A nanobody against a HicB-like antitoxin domain

One lysine stood out on the target, a HicB-like antitoxin domain-containing protein from Cytophagales. Near the end of a helix, it met the starting nanobody through a salt bridge, hydrogen bonds and nonpolar packing all at once. Every structure and outcome here was computed, and none was measured.

Target sequence: MHEMKSRNYKVHITKQEDGGYMANIPSLQHCFSFGETIEEAIEHVKEALEGVLMVMEEKGLPIPDDNDVIEASITISESSSKNRLSNLVSA

Starting nanobody: QVQLQESGGGLVQAGGSLRLSCAVSGSISNFLFMDWYRQAPGKQRELVASLTGDGSTHYADSVKGRFTITRDNAKNTVYLQMNSLKPEDTAVYYCHAVRLSESGLTDLEHYWGQGTQVTVSS

In silico complex, binder last:
Amino acid sequence: MHEMKSRNYKVHITKQEDGGYMANIPSLQHCFSFGETIEEAIEHVKEALEGVLMVMEEKGLPIPDDNDVIEASITISESSSKNRLSNLVSA
Amino acid sequence: QVQLQESGGGLVQAGGSLRLSCAVSGSISNFLFMDWYRQAPGKQRELVASLTGDGSTHYADSVKGRFTITRDNAKNTVYLQMNSLKPEDTAVYYCHAVRLSESGLTDLEHYWGQGTQVTVSS
């Protein structure tokens, strides 16, 4: 019985200094590719990912689940903390 | 282009230990999979241990708890520590490695060593 499954993987895109884009799959170390556009980088990394998953199936390895990859952000204030401490001594 | 060379095989009594080495003729830091397979006479080649690029390991049920796969990126070498060896472990052991092709990074390249014989006597 053949059953089609959809798997979802996060893709991280990094703009390169010389004009292209790198795409990587955080769930799979060393699974990355490049493109001249974001769309091309995604297409290329998808091809690489499909190949990697096929090899994992052939080996009987557990297929990684993207659920363990957590994305978050941190906001940093660019303030003069030293200047604020100096100003406090006047009180 | 990348060459794999196994060493460390030999004859050992049941209950003994061996450590296999797989020397790689290039950097191993970006390989997706580094594996050990084995093939006993008249049997199909089977996966023994796999080490993925993130450091995760997987073992065949028949060797779990007895075998350990590791790597040393500085030496470009993969190891298989085999403890509590049994006559059933007798086989030719092959190193295998997979990476993305440096051209285009969309195709996989597979590399095999020539194999090293392990014989476990009872």

Numbered sequentially along each chain, that lysine was target Lys59, surrounded by binder Phe33, Asp35, Tyr37, Leu47 and His96. Each design was made from, and compared with, the best so far, called the template.

The first design changed binder threonine 52 to leucine in CDR2 and aspartate 107 to glutamine in CDR3. The threonine had grazed target Leu61, and the aspartate had no steady partner. Predicted affinity increased, and both edits entered the template. Leu52 brushed target Met56 and Leu61, while Gln107 hydrogen-bonded to target Glu47. Replacing a negative charge near a glutamate plausibly helped, though neither edit was tried alone.

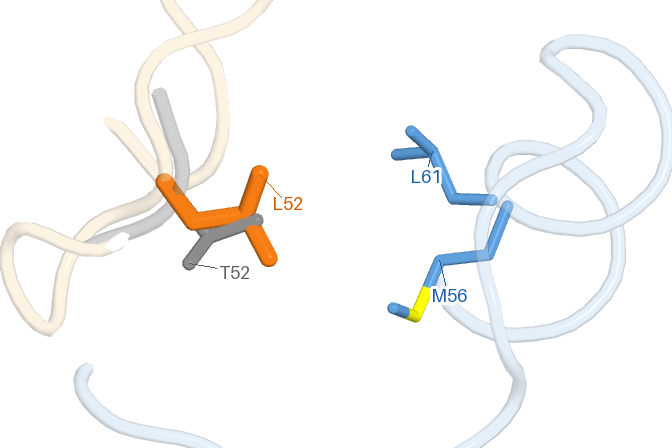
Threonine 52 (gray) to leucine (orange), with target Met56 and Leu61 (blue). Only one of the repeated predictions is pictured each time, with dashes for its possible hydrogen bonds; the description keeps to bonds found in a majority of the models.

In CDR3, glycine 104 to serine altered a residue with a backbone hydrogen bond to target Ser33. The edit was predicted to be tolerated, without gain, so the template stayed. Serine made only slight contact with Ser33, suggesting that this bond was dispensable.

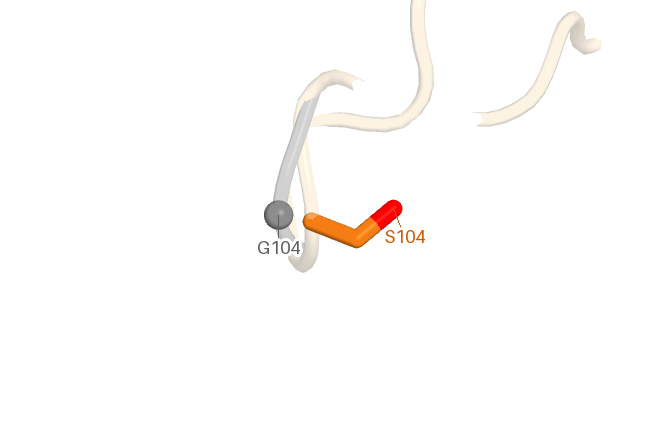
Glycine 104 to serine, with no target residue near enough to draw.

Asparagine 30 to leucine in CDR1 came with histidine 58 to tyrosine in CDR2. The asparagine had skimmed target His30, and the histidine had rested on target Leu61 and Pro62. This design ranked better and became the template. Leu30 now packed against target His30, and Tyr58 kept both loop partners. Either may have buried more nonpolar surface.

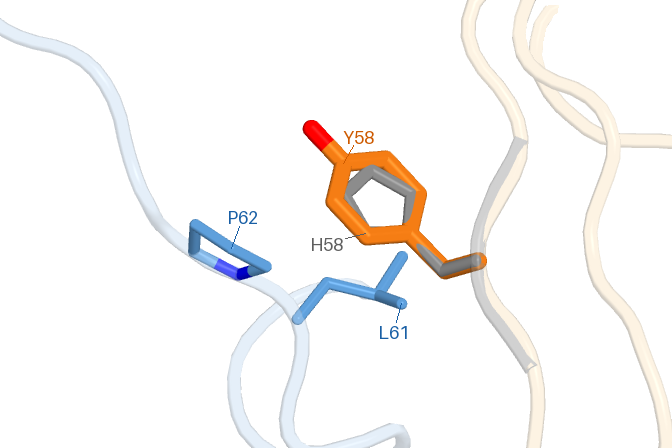
Histidine 58 to tyrosine, with target Leu61 and Pro62.

Next came phenylalanine 31 to tryptophan in CDR1 and threonine 106 to serine in CDR3. The former had a backbone hydrogen bond to target His30, and the latter lay against target His44 and Glu47. Predicted binding was far weaker. Those contacts survived, but binder Leu108 lost target Val55. The bulkier ring or the missing methyl group may have shifted the loops.

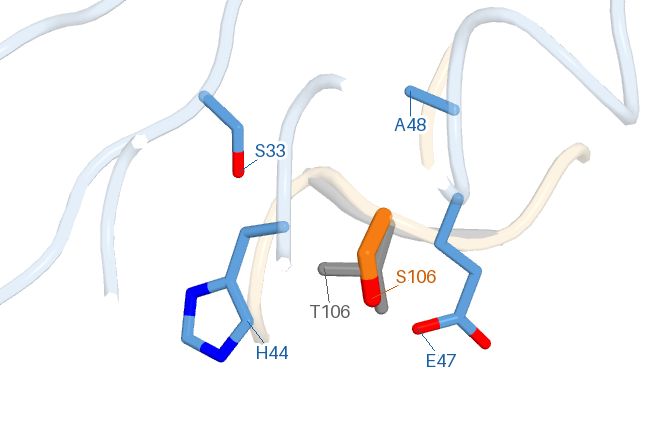
Threonine 106 to serine, with target Ser33, His44, Glu47 and Ala48.

Serine 29 to tyrosine replaced another CDR1 residue with a backbone hydrogen bond to target His30. The design ranked worse. Tyrosine found no lasting contact, perhaps because its ring could not fit with the backbone in its bonding position.

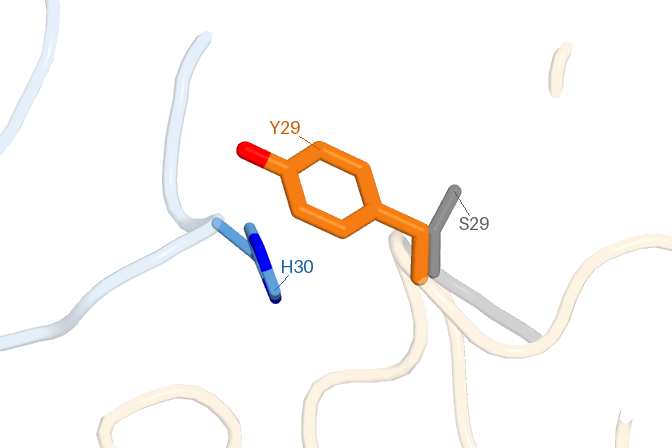
Serine 29 to tyrosine, with target His30.

Aspartate 54 to asparagine neutralized a CDR2 residue that leaned on target Gln29. Predicted affinity decreased. Asparagine only grazed Gln29, and binder Leu100 lost target Cys31. The contacts did not explain why so similar a side chain disturbed another loop.

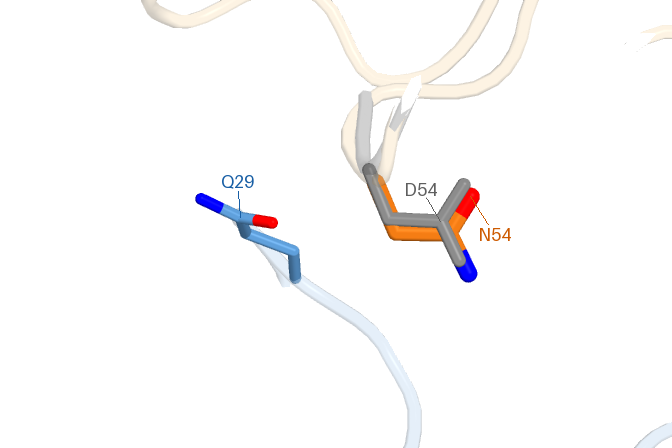
Aspartate 54 to asparagine, with target Gln29.

The edit of leucine 105 to tyrosine fell where CDR3 met a target strand, covering Phe32 and Ser33 with a backbone hydrogen bond to the latter. It was predicted to be advantageous and was carried forward. Tyrosine kept those contacts and reached target Phe34, while binder Leu100 gained target Phe32. The flat ring probably suited this aromatic stretch and helped seat the loop.

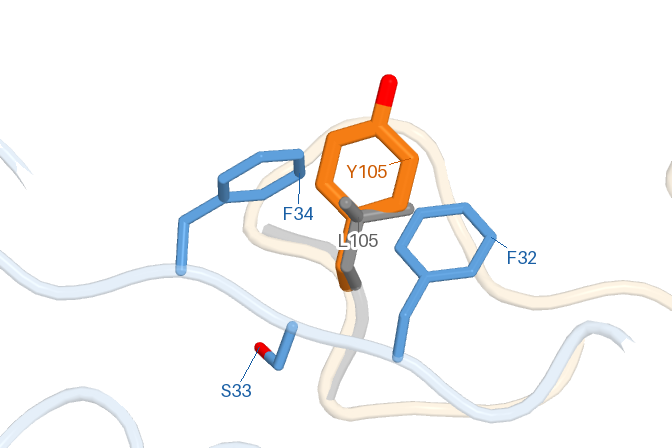
Leucine 105 to tyrosine, with target Phe32, Ser33 and Phe34.

Phenylalanine 33 to serine changed a CDR1 residue that touched target Val52, Val55, Met56, Lys59 and Leu61. The design ranked far worse. The nanobody could no longer be placed reliably, presumably because a small polar group could not cover that hydrophobic patch.

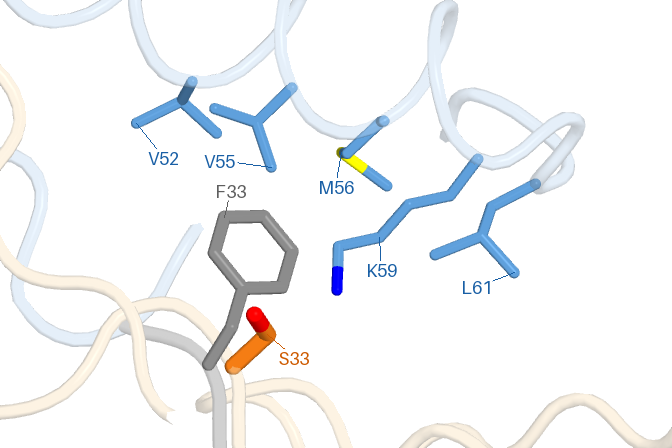
Phenylalanine 33 to serine, with target Val52, Val55, Met56, Lys59 and Leu61.

Binder threonine 106 to asparagine revisited the contact with target His44 and Glu47. Predicted binding was weaker. Asparagine stayed against His44 and hydrogen-bonded to Glu47, but binder Gln107 lost its own bond to that glutamate, and binder Leu100 left target Phe32. The new hydrogen bond apparently just displaced an existing one.

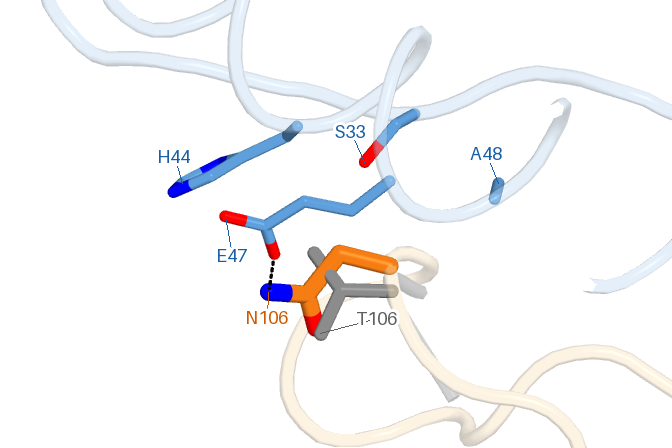
Threonine 106 to asparagine, with target Ser33, His44, Glu47 and Ala48.

Tyrosine 105 to isoleucine was paired with leucine 108 to valine in CDR3. The tyrosine had lain along the target strand, and the leucine against target Gly51, Val52 and Val55. Predicted affinity decreased sharply. Both replacements kept their partners, although binder Leu100 lost target Phe32. Smaller, beta-branched side chains may have filled the same spaces less snugly.

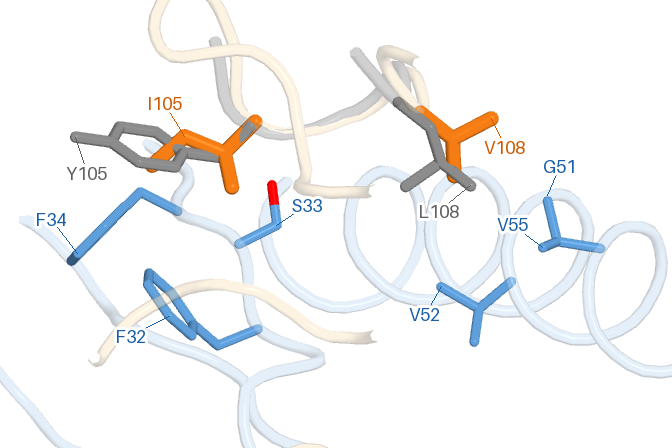
Tyrosine 105 to isoleucine and leucine 108 to valine, with target Phe32, Ser33, Phe34, Gly51, Val52 and Val55.

Tyrosine 58 to histidine and tyrosine 105 to leucine restored the starting binder residues facing target Leu61 and Pro62 and the target strand, respectively. The pair was predicted to be severely damaging. Both positions kept their partners, but binder Leu100 again left target Phe32. Leucine also reached target Phe34 here, so that contact alone seemed not to explain the benefit of Tyr105.

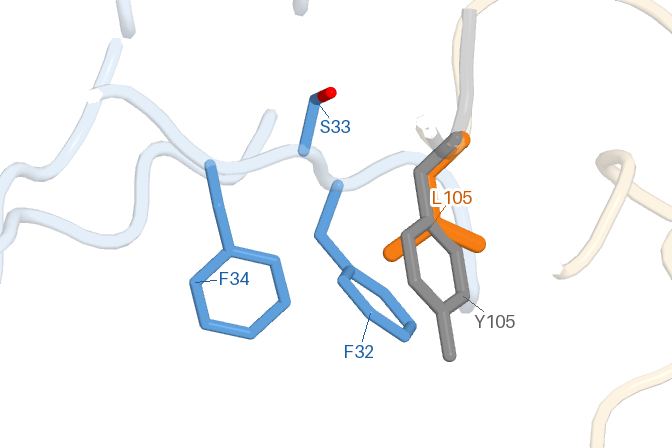
Tyrosine 105 to leucine, with target Phe32, Ser33 and Phe34.

Another design combined binder leucine 30 to histidine, at the contact with target His30, and tyrosine 105 to methionine, over the strand. It ranked far worse. The new histidine scarcely met the target's, and although methionine spanned the strand, binder Leu100 lost target Phe32. Looser packing at either site could have been responsible.

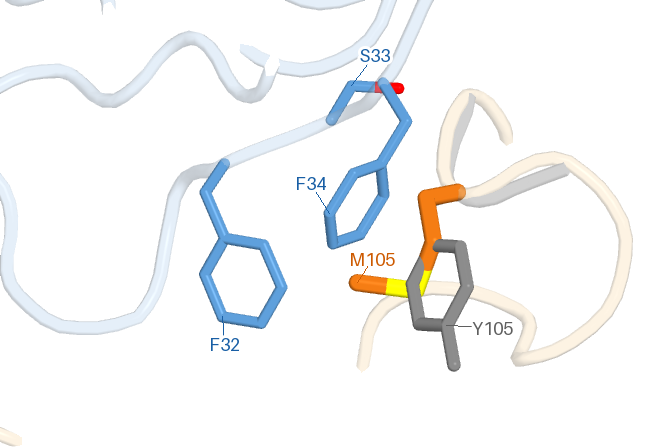
Tyrosine 105 to methionine, with target Phe32, Ser33 and Phe34.

Leucine 32 to asparagine in CDR1 accompanied threonine 106 to methionine in CDR3. The leucine had nestled against target His30, Cys31 and Val52, and the threonine against target His44 and Glu47. Predicted binding was much weaker. No dependable arrangement of the complex emerged, so a buried amide or a crowded methionine remained only possible causes.

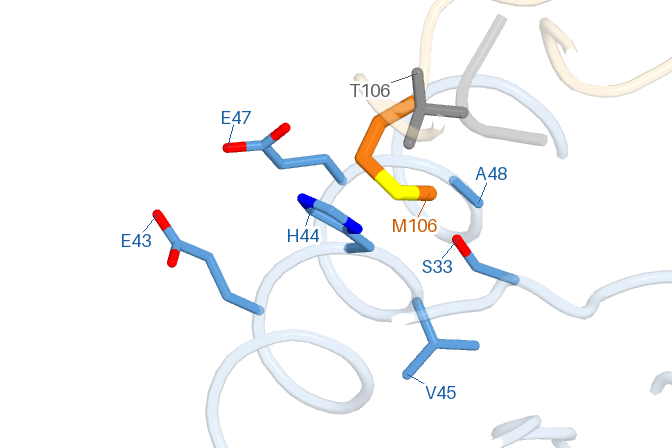
Threonine 106 to methionine, with target Ser33, Glu43, His44, Val45, Glu47 and Ala48.

Binder leucine 30 to threonine and tyrosine 105 to tryptophan again changed the residues on target His30 and the strand. Predicted affinity decreased. Threonine only brushed His30. Tryptophan held the strand contacts, but binder Gly104 lost its bond to target Ser33. Since that loss had been tolerated earlier, reduced packing at position 30 or the larger ring's fit may have mattered more.

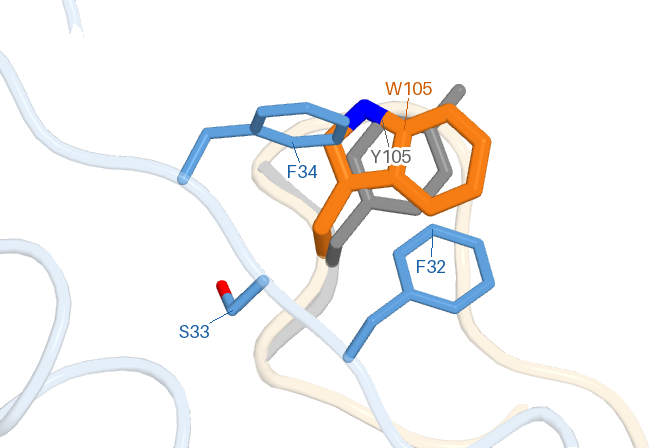
Tyrosine 105 to tryptophan, with target Phe32, Ser33 and Phe34.

Leucine 32 to tryptophan and glycine 104 to arginine enlarged two binder residues, one against target His30, Cys31 and Val52, the other bonded to target Ser33. Together they were predicted to be highly damaging. Tryptophan hydrogen-bonded to the backbone of target His30 and touched target Ala48 and Val52, while arginine found no stable partner. Binder Leu30 lost target His30, and binder Leu100 lost target Cys31 and Ala48, suggesting that the indole crowded out its neighbors.

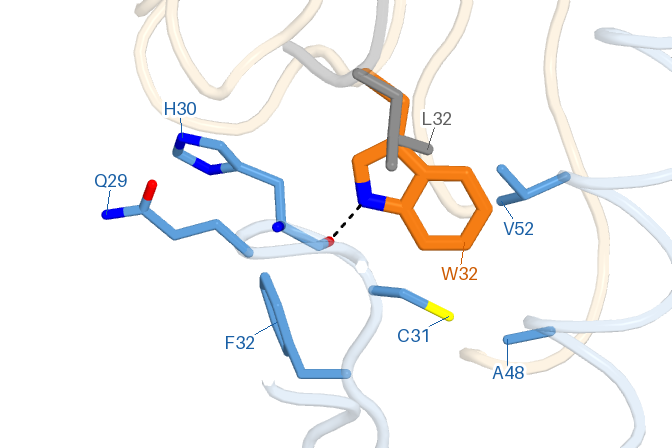
Leucine 32 to tryptophan, with target Gln29, His30, Cys31, Phe32, Ala48 and Val52.

Binder phenylalanine 33 to tryptophan, on the hydrophobic patch, was joined by threonine 106 to isoleucine, beside target His44 and Glu47. The result ranked far worse. Isoleucine kept both partners, but tryptophan missed target Leu61, and binder Leu30, Leu100 and Leu108 each lost packing. Extra bulk at either position may have unsettled the whole interface.

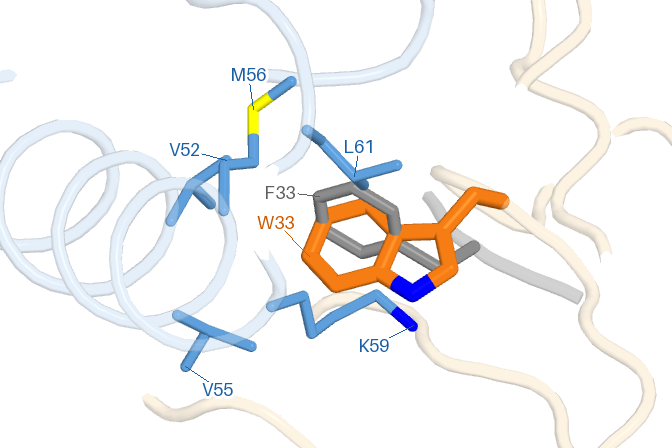
Phenylalanine 33 to tryptophan, with target Val52, Val55, Met56, Lys59 and Leu61.

Tyrosine 58 to serine shortened the CDR2 residue resting on target Leu61 and Pro62. Predicted binding was weaker. Serine hardly reached Leu61, and binder Leu30 slipped off target His30. A ring seemed necessary to span this target loop, as both histidine and tyrosine had.

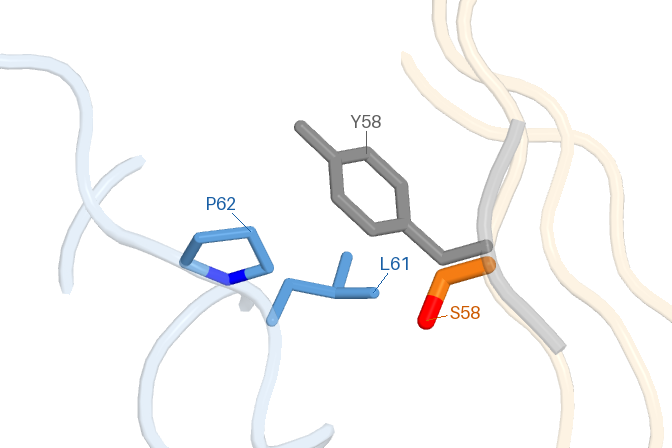
Tyrosine 58 to serine, with target Leu61 and Pro62.

The best design overall carried binder Leu30, Leu52, Tyr58, Tyr105 and Gln107. It ranked far better than the start and had a confidently predicted interface.

Final nanobody: QVQLQESGGGLVQAGGSLRLSCAVSGSISLFLFMDWYRQAPGKQRELVASLLGDGSTYYADSVKGRFTITRDNAKNTVYLQMNSLKPEDTAVYYCHAVRLSESGYTQLEHYWGQGTQVTVSS

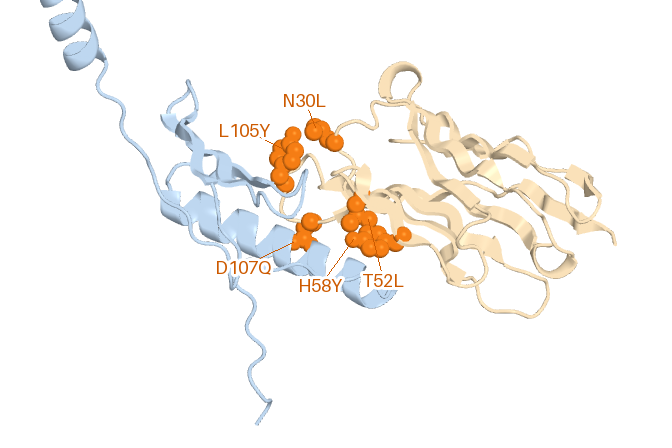
The final complex, with the target pale blue, the binder pale orange and the changed side chains as orange spheres.

The predictions favored closely fitted hydrophobic side chains: binder Phe33 on the patch around target Val55 and Met56, leucines at binder positions 30 and 32 around target His30, and binder Leu100 and Leu108 against the helix. They favored tyrosine at binder position 105 along the aromatic strand, and a ring at 58 over target Leu61 and Pro62.

The favored design also kept binder Thr106 and a neutral hydrogen-bond donor at 107 beside target Glu47, along with binder Ser29 and Asp54. Binder Asp35, Tyr37 and Leu47 still held target Lys59, though no edit tested them. The predictions disfavored small polar replacements for the rings at 33 and 58 and, on the evidence of paired edits, extra bulk at 32 and 33. They gave no reward for a new hydrogen bond that came with the loss of neighboring contacts.